Biochemist: The target is glutaredoxin from Rhodospirillales: MKVEIYTKETCMFCHKAKAWFAEHNIPYEEKDVGTTAAFSAMQERVPGAKTVPQILIDGHVIGGWDNLSAYAEPILKKLRTAYPA

The starting minibinder is: SRSPAERFAALHERALRRARARGGTSFSARDERELWRFQRRHPREPSRLIERLSRRGDTPALLALLRLTIPQLPGASPRTVENAARAMVELLRD

The two are predicted to dock like this:
């Protein structure tokens, strides 16, 4: 089970999302979109994305921090099948 | 006497019934506001209902709830919201 987060350096909600995964000991791959090429690569994976963060779990686009926080309990339960507490 | 969990589920079921009576699965703006107000006051109830609907395999009800709980992104299209909701259904599938 793989967690990927598209981020920018000065992004408060990106920091909140990363902190949430770190707090629960869930590994994640951070993908910086500070260049035009990197942002375009994000848009190929997440059509229509205009903001960060964009969070993906096993390739499924969860969305941003608000989505992660709204779905936190079922997402964590699913992640725990791969990353036991 | 009903718990917050039962009240939220009832609001969601009523909103879904009304949407189906209109031939779809989109909540009215009024029903959306009622559900939003409730989840602001009871922030754990959306997650609990999502888990219950997923266990029951009630995909239409689950999608309707997920579409509501996905934040309104600037420029988000109905297709983008639908794709995110379906991604959550697939993620939560065993």
């Amino acid at each position: 089970m793989k967690v990927e987060i598209y981020t920018k350096e000065t992004c408060m909600f990106c920091h909140k999302a990363k902190a949430w995964f770190a707090e629960h000991n869930i590994p994640y791959e951070e993908k910086d979109v500070g260049t035009t090429a990197a942002f375009s690569a994000m848009q190929e994976r997440v059509p229509g994305a205009k903001t960060v963060p964009q969070i993906l779990i096993d390739g499924h686009v969860i969305g941003g921090w608000d989505n992660l926080s709204a779905y936190a309990e079922p997402i964590l339960k699913k992640l725990r099948t791969a990353y036991p507490a | 006497s009903r718990s917050p969990a039962e009240r939220f589920a009832a609001l969601h079921e009523r909103a879904l019934r009304r949407a189906r009576a209109r031939g779809g699965t989109s909540f009215s703006a009024r029903d959306e506001r009622e559900l939003w107000r409730f989840q602001r006051r009871h922030p754990r109830e959306p997650s609990r209902l999502i888990e219950r609907l997923s266990r029951r395999g009630d995909t239409p009800a689950l999608l309707a709830l997920l579409r509501l709980t996905i934040p309104q992104l600037p420029g988000a299209s109905p297709r983008t919201v639908e794709n995110a909701a379906r991604a959550m259904v697939e993620l939560l599938r065993d």

Structural biologist: All structures and effects on binding here are computed predictions, presumably reasonable guesses, but not measurements.

Biochemist: The first trial combines L91I and R93Q in binder helix 5. L91 rests against target I57, H60 and K78, while R93 only grazes K78. How does the variant fare against our reference, the starting design?

Structural biologist: It is predicted to fare worse. No reliable bound arrangement emerges. Isoleucine's different branching may fit that patch poorly, but either mutation could be responsible.

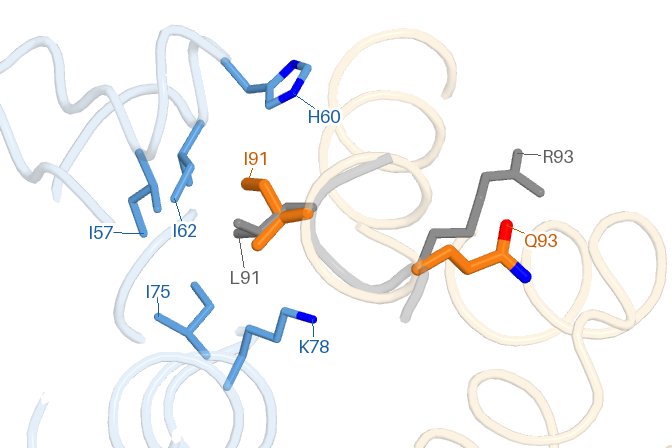
L91I and R93Q near target I57, H60, I62, I75 and K78, with old side chains gray, new ones orange and target residues blue. Throughout, dashed lines are the polar contacts of just the one model drawn; the description keeps to bonds found in a majority of the models.

Biochemist: In binder helix 4, L66 lies against target Y71 and hydrogen-bonds to it through the backbone. Does L66V hurt binding?

Structural biologist: Yes, it hurts predicted binding, and the binder's placement becomes uncertain. Valine offers the same backbone groups, so I suspect its shorter side chain covers the ring less well.

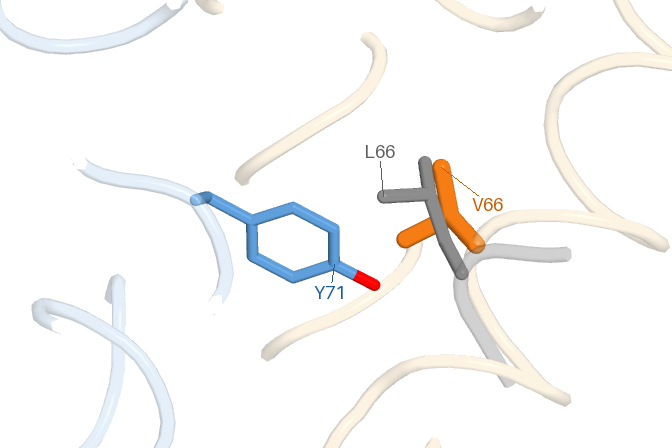
L66V beside target Y71.

Biochemist: T69, also in helix 4, touches target Y71 and hydrogen-bonds to it. Does T69D cost us anything?

Structural biologist: Yes, a great deal of predicted binding is lost. The new contacts are unclear, but burying a negative charge beside an aromatic ring is probably costly.

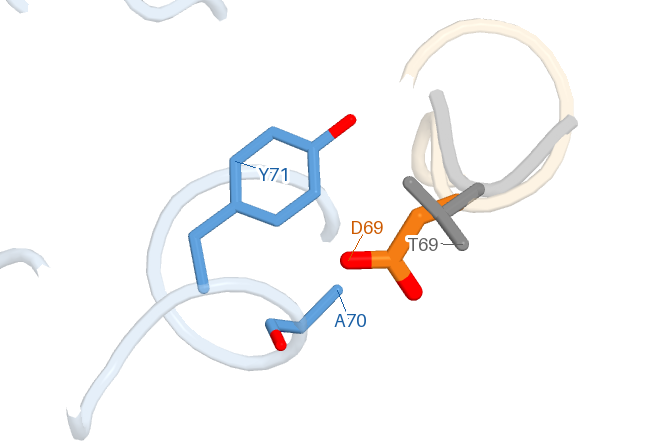
T69D, overlaid on the reference pose, near target A70 and Y71.

Biochemist: T69I replaces that same threonine, and L92A trims a helix 5 leucine touching target P74. If these were the only differences from the reference, would binding remain the same?

Structural biologist: No, it would be expected to fall sharply. There is no dependable pose to inspect. Position 69 loses its polar group and position 92 its reach, and either might matter.

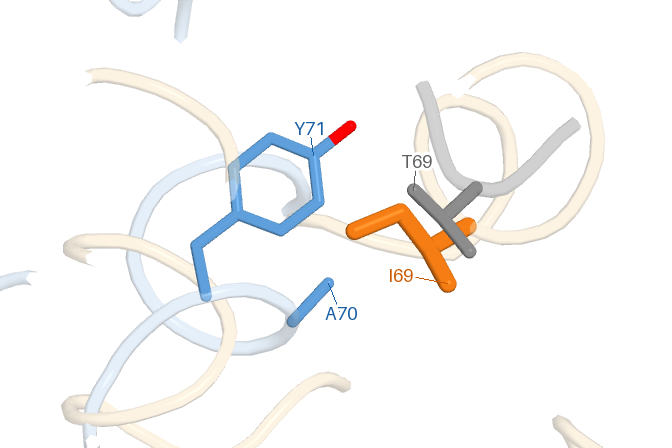
T69I, overlaid on the reference pose, near target A70 and Y71.

Biochemist: Binder I50, in helix 3, contacts target Y71 and P74, while binder L66 leans on Y71. Is I50L with L66T expected to increase affinity?

Structural biologist: No, a large decrease is expected, with no convincing docking. Threonine, like valine, may be too short at 66, though reshaping position 50 could contribute.

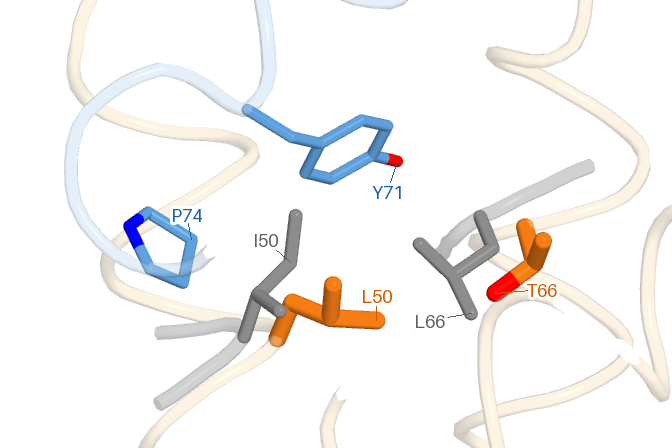
I50L and L66T beside target Y71 and P74.

Biochemist: Back to binder T69, with its packing and hydrogen bond to target Y71. How does T69Q change affinity?

Structural biologist: It probably raises it greatly, according to the prediction, and this becomes the reference. Q69 lies against Y71 without the hydrogen bond, and binder A87 loses contact with target H60. That hydrogen bond is evidently dispensable. A longer, uncharged polar side chain may suit the ring's surroundings better than threonine, aspartate or isoleucine.

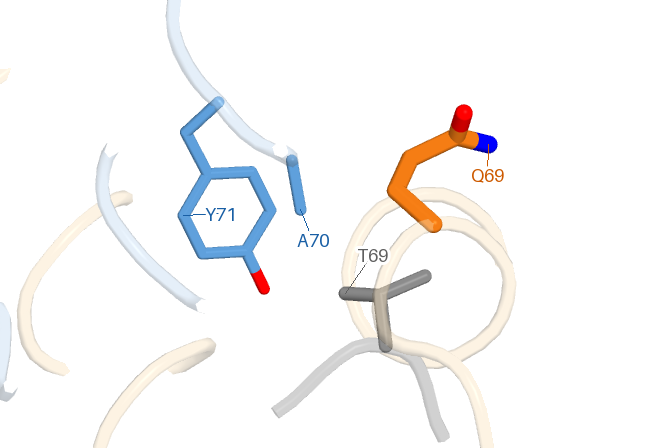
T69Q near target A70 and Y71.

Biochemist: In this reference, binder loop residue I70 touches target Y71, and E90 in helix 5 touches target H60. Briefly, how does I70N with E90Q fare?

Structural biologist: Far worse in the prediction, which leaves the complex poorly defined. Losing hydrophobic cover on Y71 is a plausible cause, but E90Q cannot be excluded.

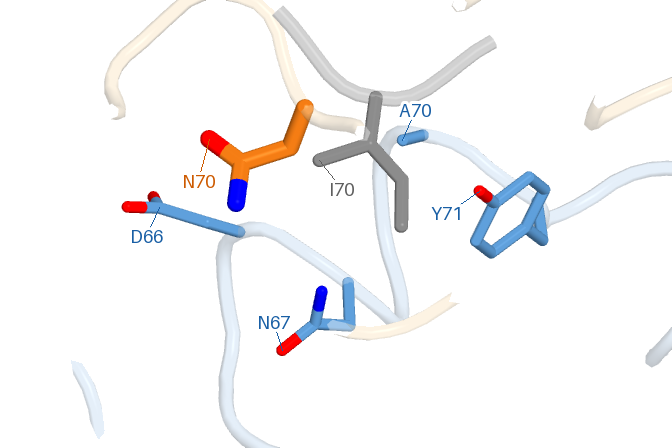
I70N near target D66, N67, A70 and Y71.

Biochemist: M88, in binder helix 5, nestles among target Y71, P74 and I75. Does M88F hurt binding?

Structural biologist: Yes, modelled binding suffers badly, and no trustworthy pose remains. Phenylalanine is also hydrophobic, but its rigid ring may not fit where flexible methionine does.

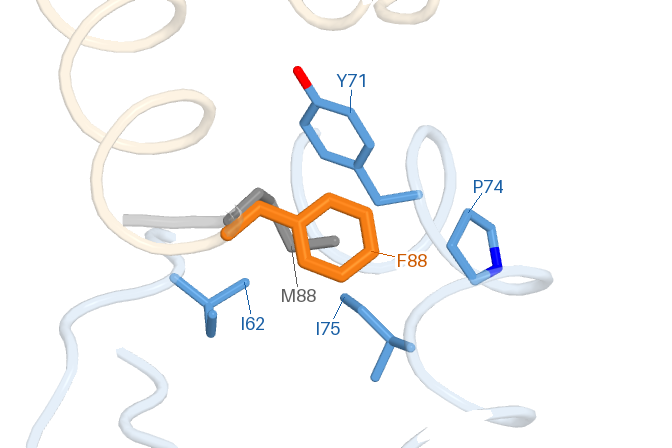
M88F among target I62, Y71, P74 and I75.

Biochemist: Does M88E, replacing the same methionine on that patch, cost us anything?

Structural biologist: Yes, the predicted loss is large, and the contacts cannot be assigned. Glutamate would presumably bury a charge among nonpolar groups. Together, these trials suggest that both shape and hydrophobicity matter here.

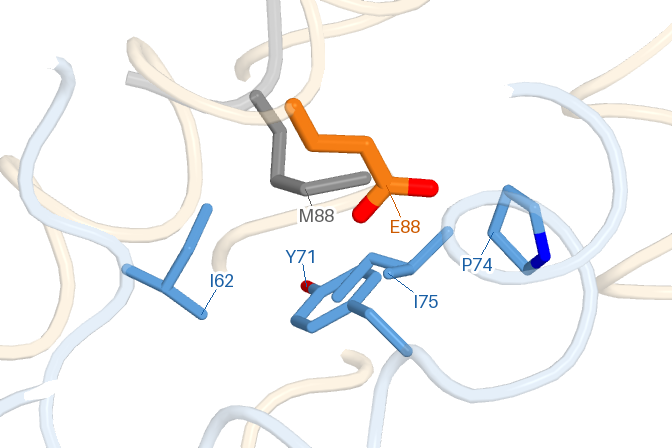
M88E among target I62, Y71, P74 and I75.

Biochemist: S26D and D94Q alter binder loop residues. S26 has no consistent target contact, while D94 forms a salt bridge with target K78. With only these differences, would binding remain the same?

Structural biologist: No, it is predicted to increase, so both join T69Q in the reference. D26 still has no steady partner. Q94 hydrogen-bonds to target D58 and H60, rests against D58, and makes a backbone hydrogen bond with K78. A neutral amide may suit acidic D58 better than aspartate does, although neither mutation is tested alone.

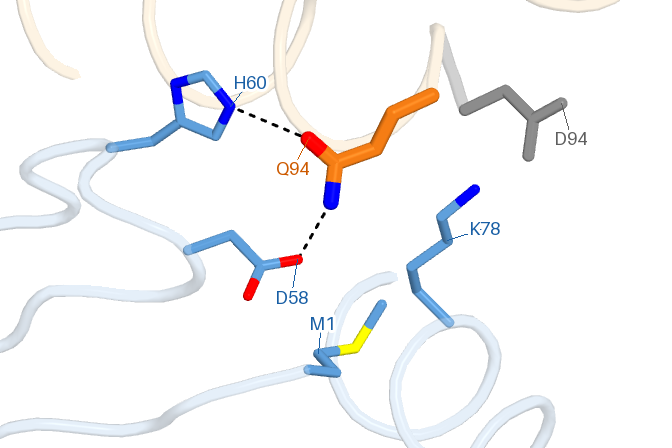
D94Q near target M1, D58, H60 and K78.

Biochemist: E51, in binder helix 3, forms a salt bridge with target K77. Is E51I expected to increase affinity?

Structural biologist: No, essentially no change is expected, and the reference stays. I51 lies against target P74 and K77, while binder Q94 stops packing against D58. New nonpolar contact may offset the lost salt bridge.

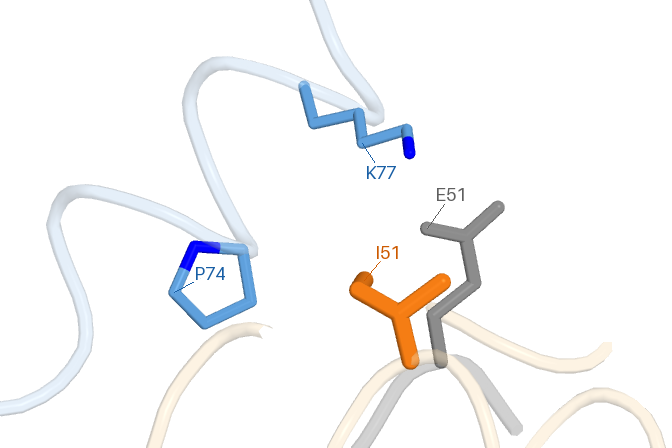
E51I beside target P74 and K77.

Biochemist: Binder R44, in helix 3, just brushes target E73, and L92 now only skims target P74 and K78. How does R44E with L92E change affinity?

Structural biologist: It probably lowers it steeply, by the prediction, which gives no clear binding mode. E44 might repel E73, or E92 might destabilize the binder, but such faint original contacts explain little.

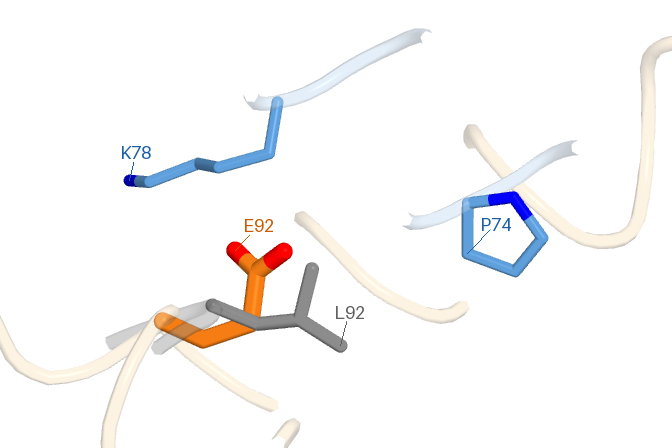
L92E near target P74 and K78.

Biochemist: Binder Q94 hydrogen-bonds to target D58, H60 and K78. How does Q94S fare against the reference?

Structural biologist: About equally in the prediction, so we keep glutamine. S94 retains only the backbone hydrogen bond with K78, suggesting that glutamine's other contacts add little. The earlier gain may instead reflect removing aspartate, or adding S26D.

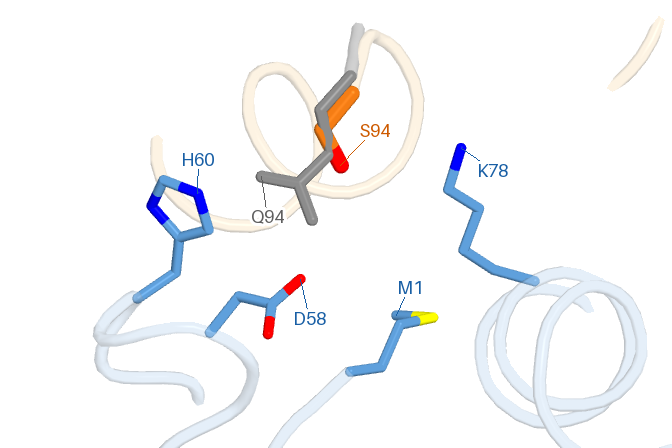
Q94S near target M1, D58, H60 and K78.

Biochemist: Now E51I comes with E90R, replacing the binder glutamates that pair with target K77 and touch target H60, respectively. Does that hurt binding?

Structural biologist: No, computed binding is essentially unchanged, and neither is adopted. I51 contacts K77, and R90 contacts H60. Binder S47 gains a hydrogen bond to target E73 and binder L92 settles against P74, but binder R55 approaches the similarly charged K77. These shifts may cancel out.

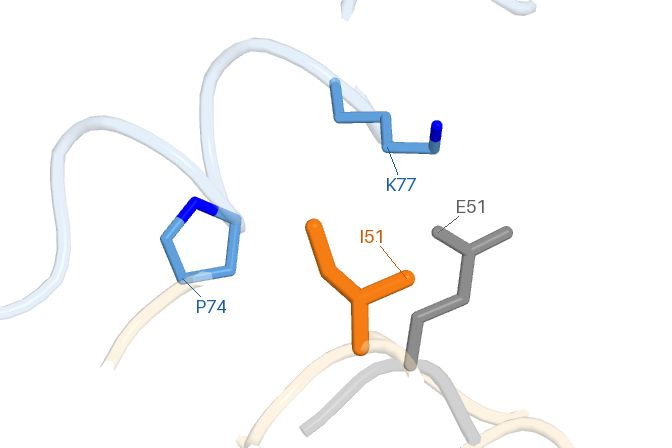
E51I beside target P74 and K77.

Biochemist: A85, in binder helix 5, scarcely reaches target Y71. Does A85S cost us anything?

Structural biologist: Yes, much of the predicted binding is lost. Yet S85 hydrogen-bonds to Y71, and binder L73 gains contact with target D66, so the contacts don't explain it. Perhaps burying a hydroxyl costs more than its bond repays, or serine weakens the helix.

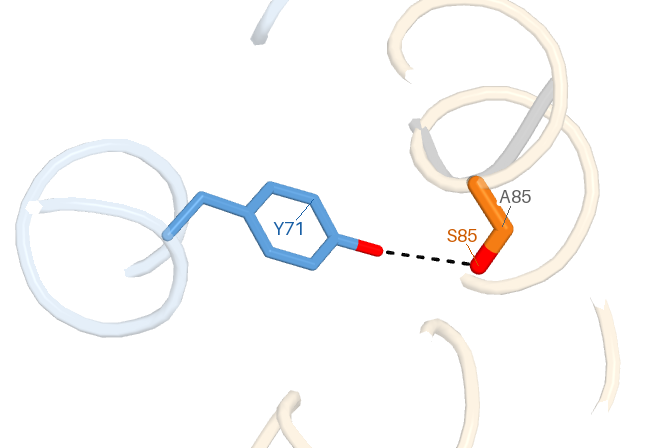
A85S beside target Y71.

Biochemist: Binder E45, in helix 3, has no lasting target contact, while E90 touches target H60. If E45A and E90R were the only differences, would binding remain the same?

Structural biologist: No, it would be expected to decrease. A45 finds no steady partner, R90 still touches H60, and binder S47 gains a hydrogen bond to target E73. Since E90R is tolerated alongside E51I, I suspect an indirect effect of E45A, though that remains unproven.

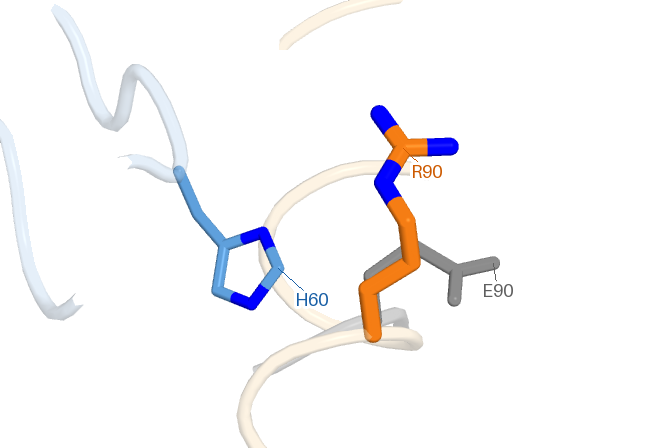
E90R beside target H60.

Biochemist: Q72 sits in a binder loop without any persistent target contact. Is Q72G expected to increase affinity?

Structural biologist: No, a large decrease is expected, and the binder cannot be placed reliably. Direct contacts offer no explanation. Glycine may loosen the loop that holds binder I70 against target Y71.

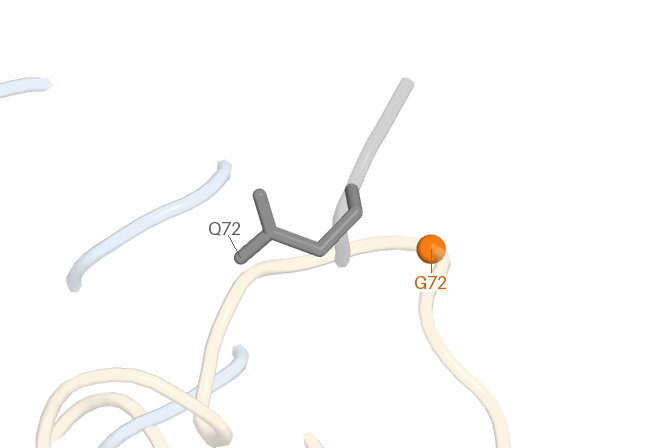
Q72G, overlaid on the reference pose, with no target residue close enough to draw.

Biochemist: Which design comes out best overall?

Structural biologist: The one carrying S26D, T69Q and D94Q. It is predicted to bind far better than the start, with a confidently modelled interface. Its sequence is: SRSPAERFAALHERALRRARARGGTDFSARDERELWRFQRRHPREPSRLIERLSRRGDTPALLALLRLQIPQLPGASPRTVENAARAMVELLRQ

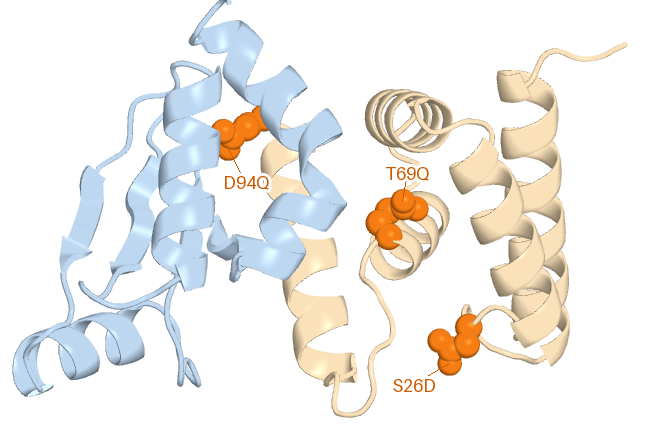
The final complex, with the target pale blue, the binder pale orange and the mutated side chains as orange spheres.

Biochemist: So what does this target want from a binder?

Structural biologist: The predictions favor close, uncharged packing around target Y71, P74 and I75. The binder supplies it with hydrophobic I50, L66 and I70, flexible methionine at 88, and glutamine at 69, the clearest single gain. Its leucine at 91 covers target I57, H60 and K78.

The rim appears more tolerant: binder position 51 accepts glutamate or isoleucine, and 94 accepts glutamine or serine. The predictions disfavor negative charge at 69 or 88, a rigid ring at 88, and short, branched side chains at 66. They also favor keeping alanine at 85, even though serine adds a hydrogen bond, and avoiding glycine at 72, even though that position makes no steady contact with the target.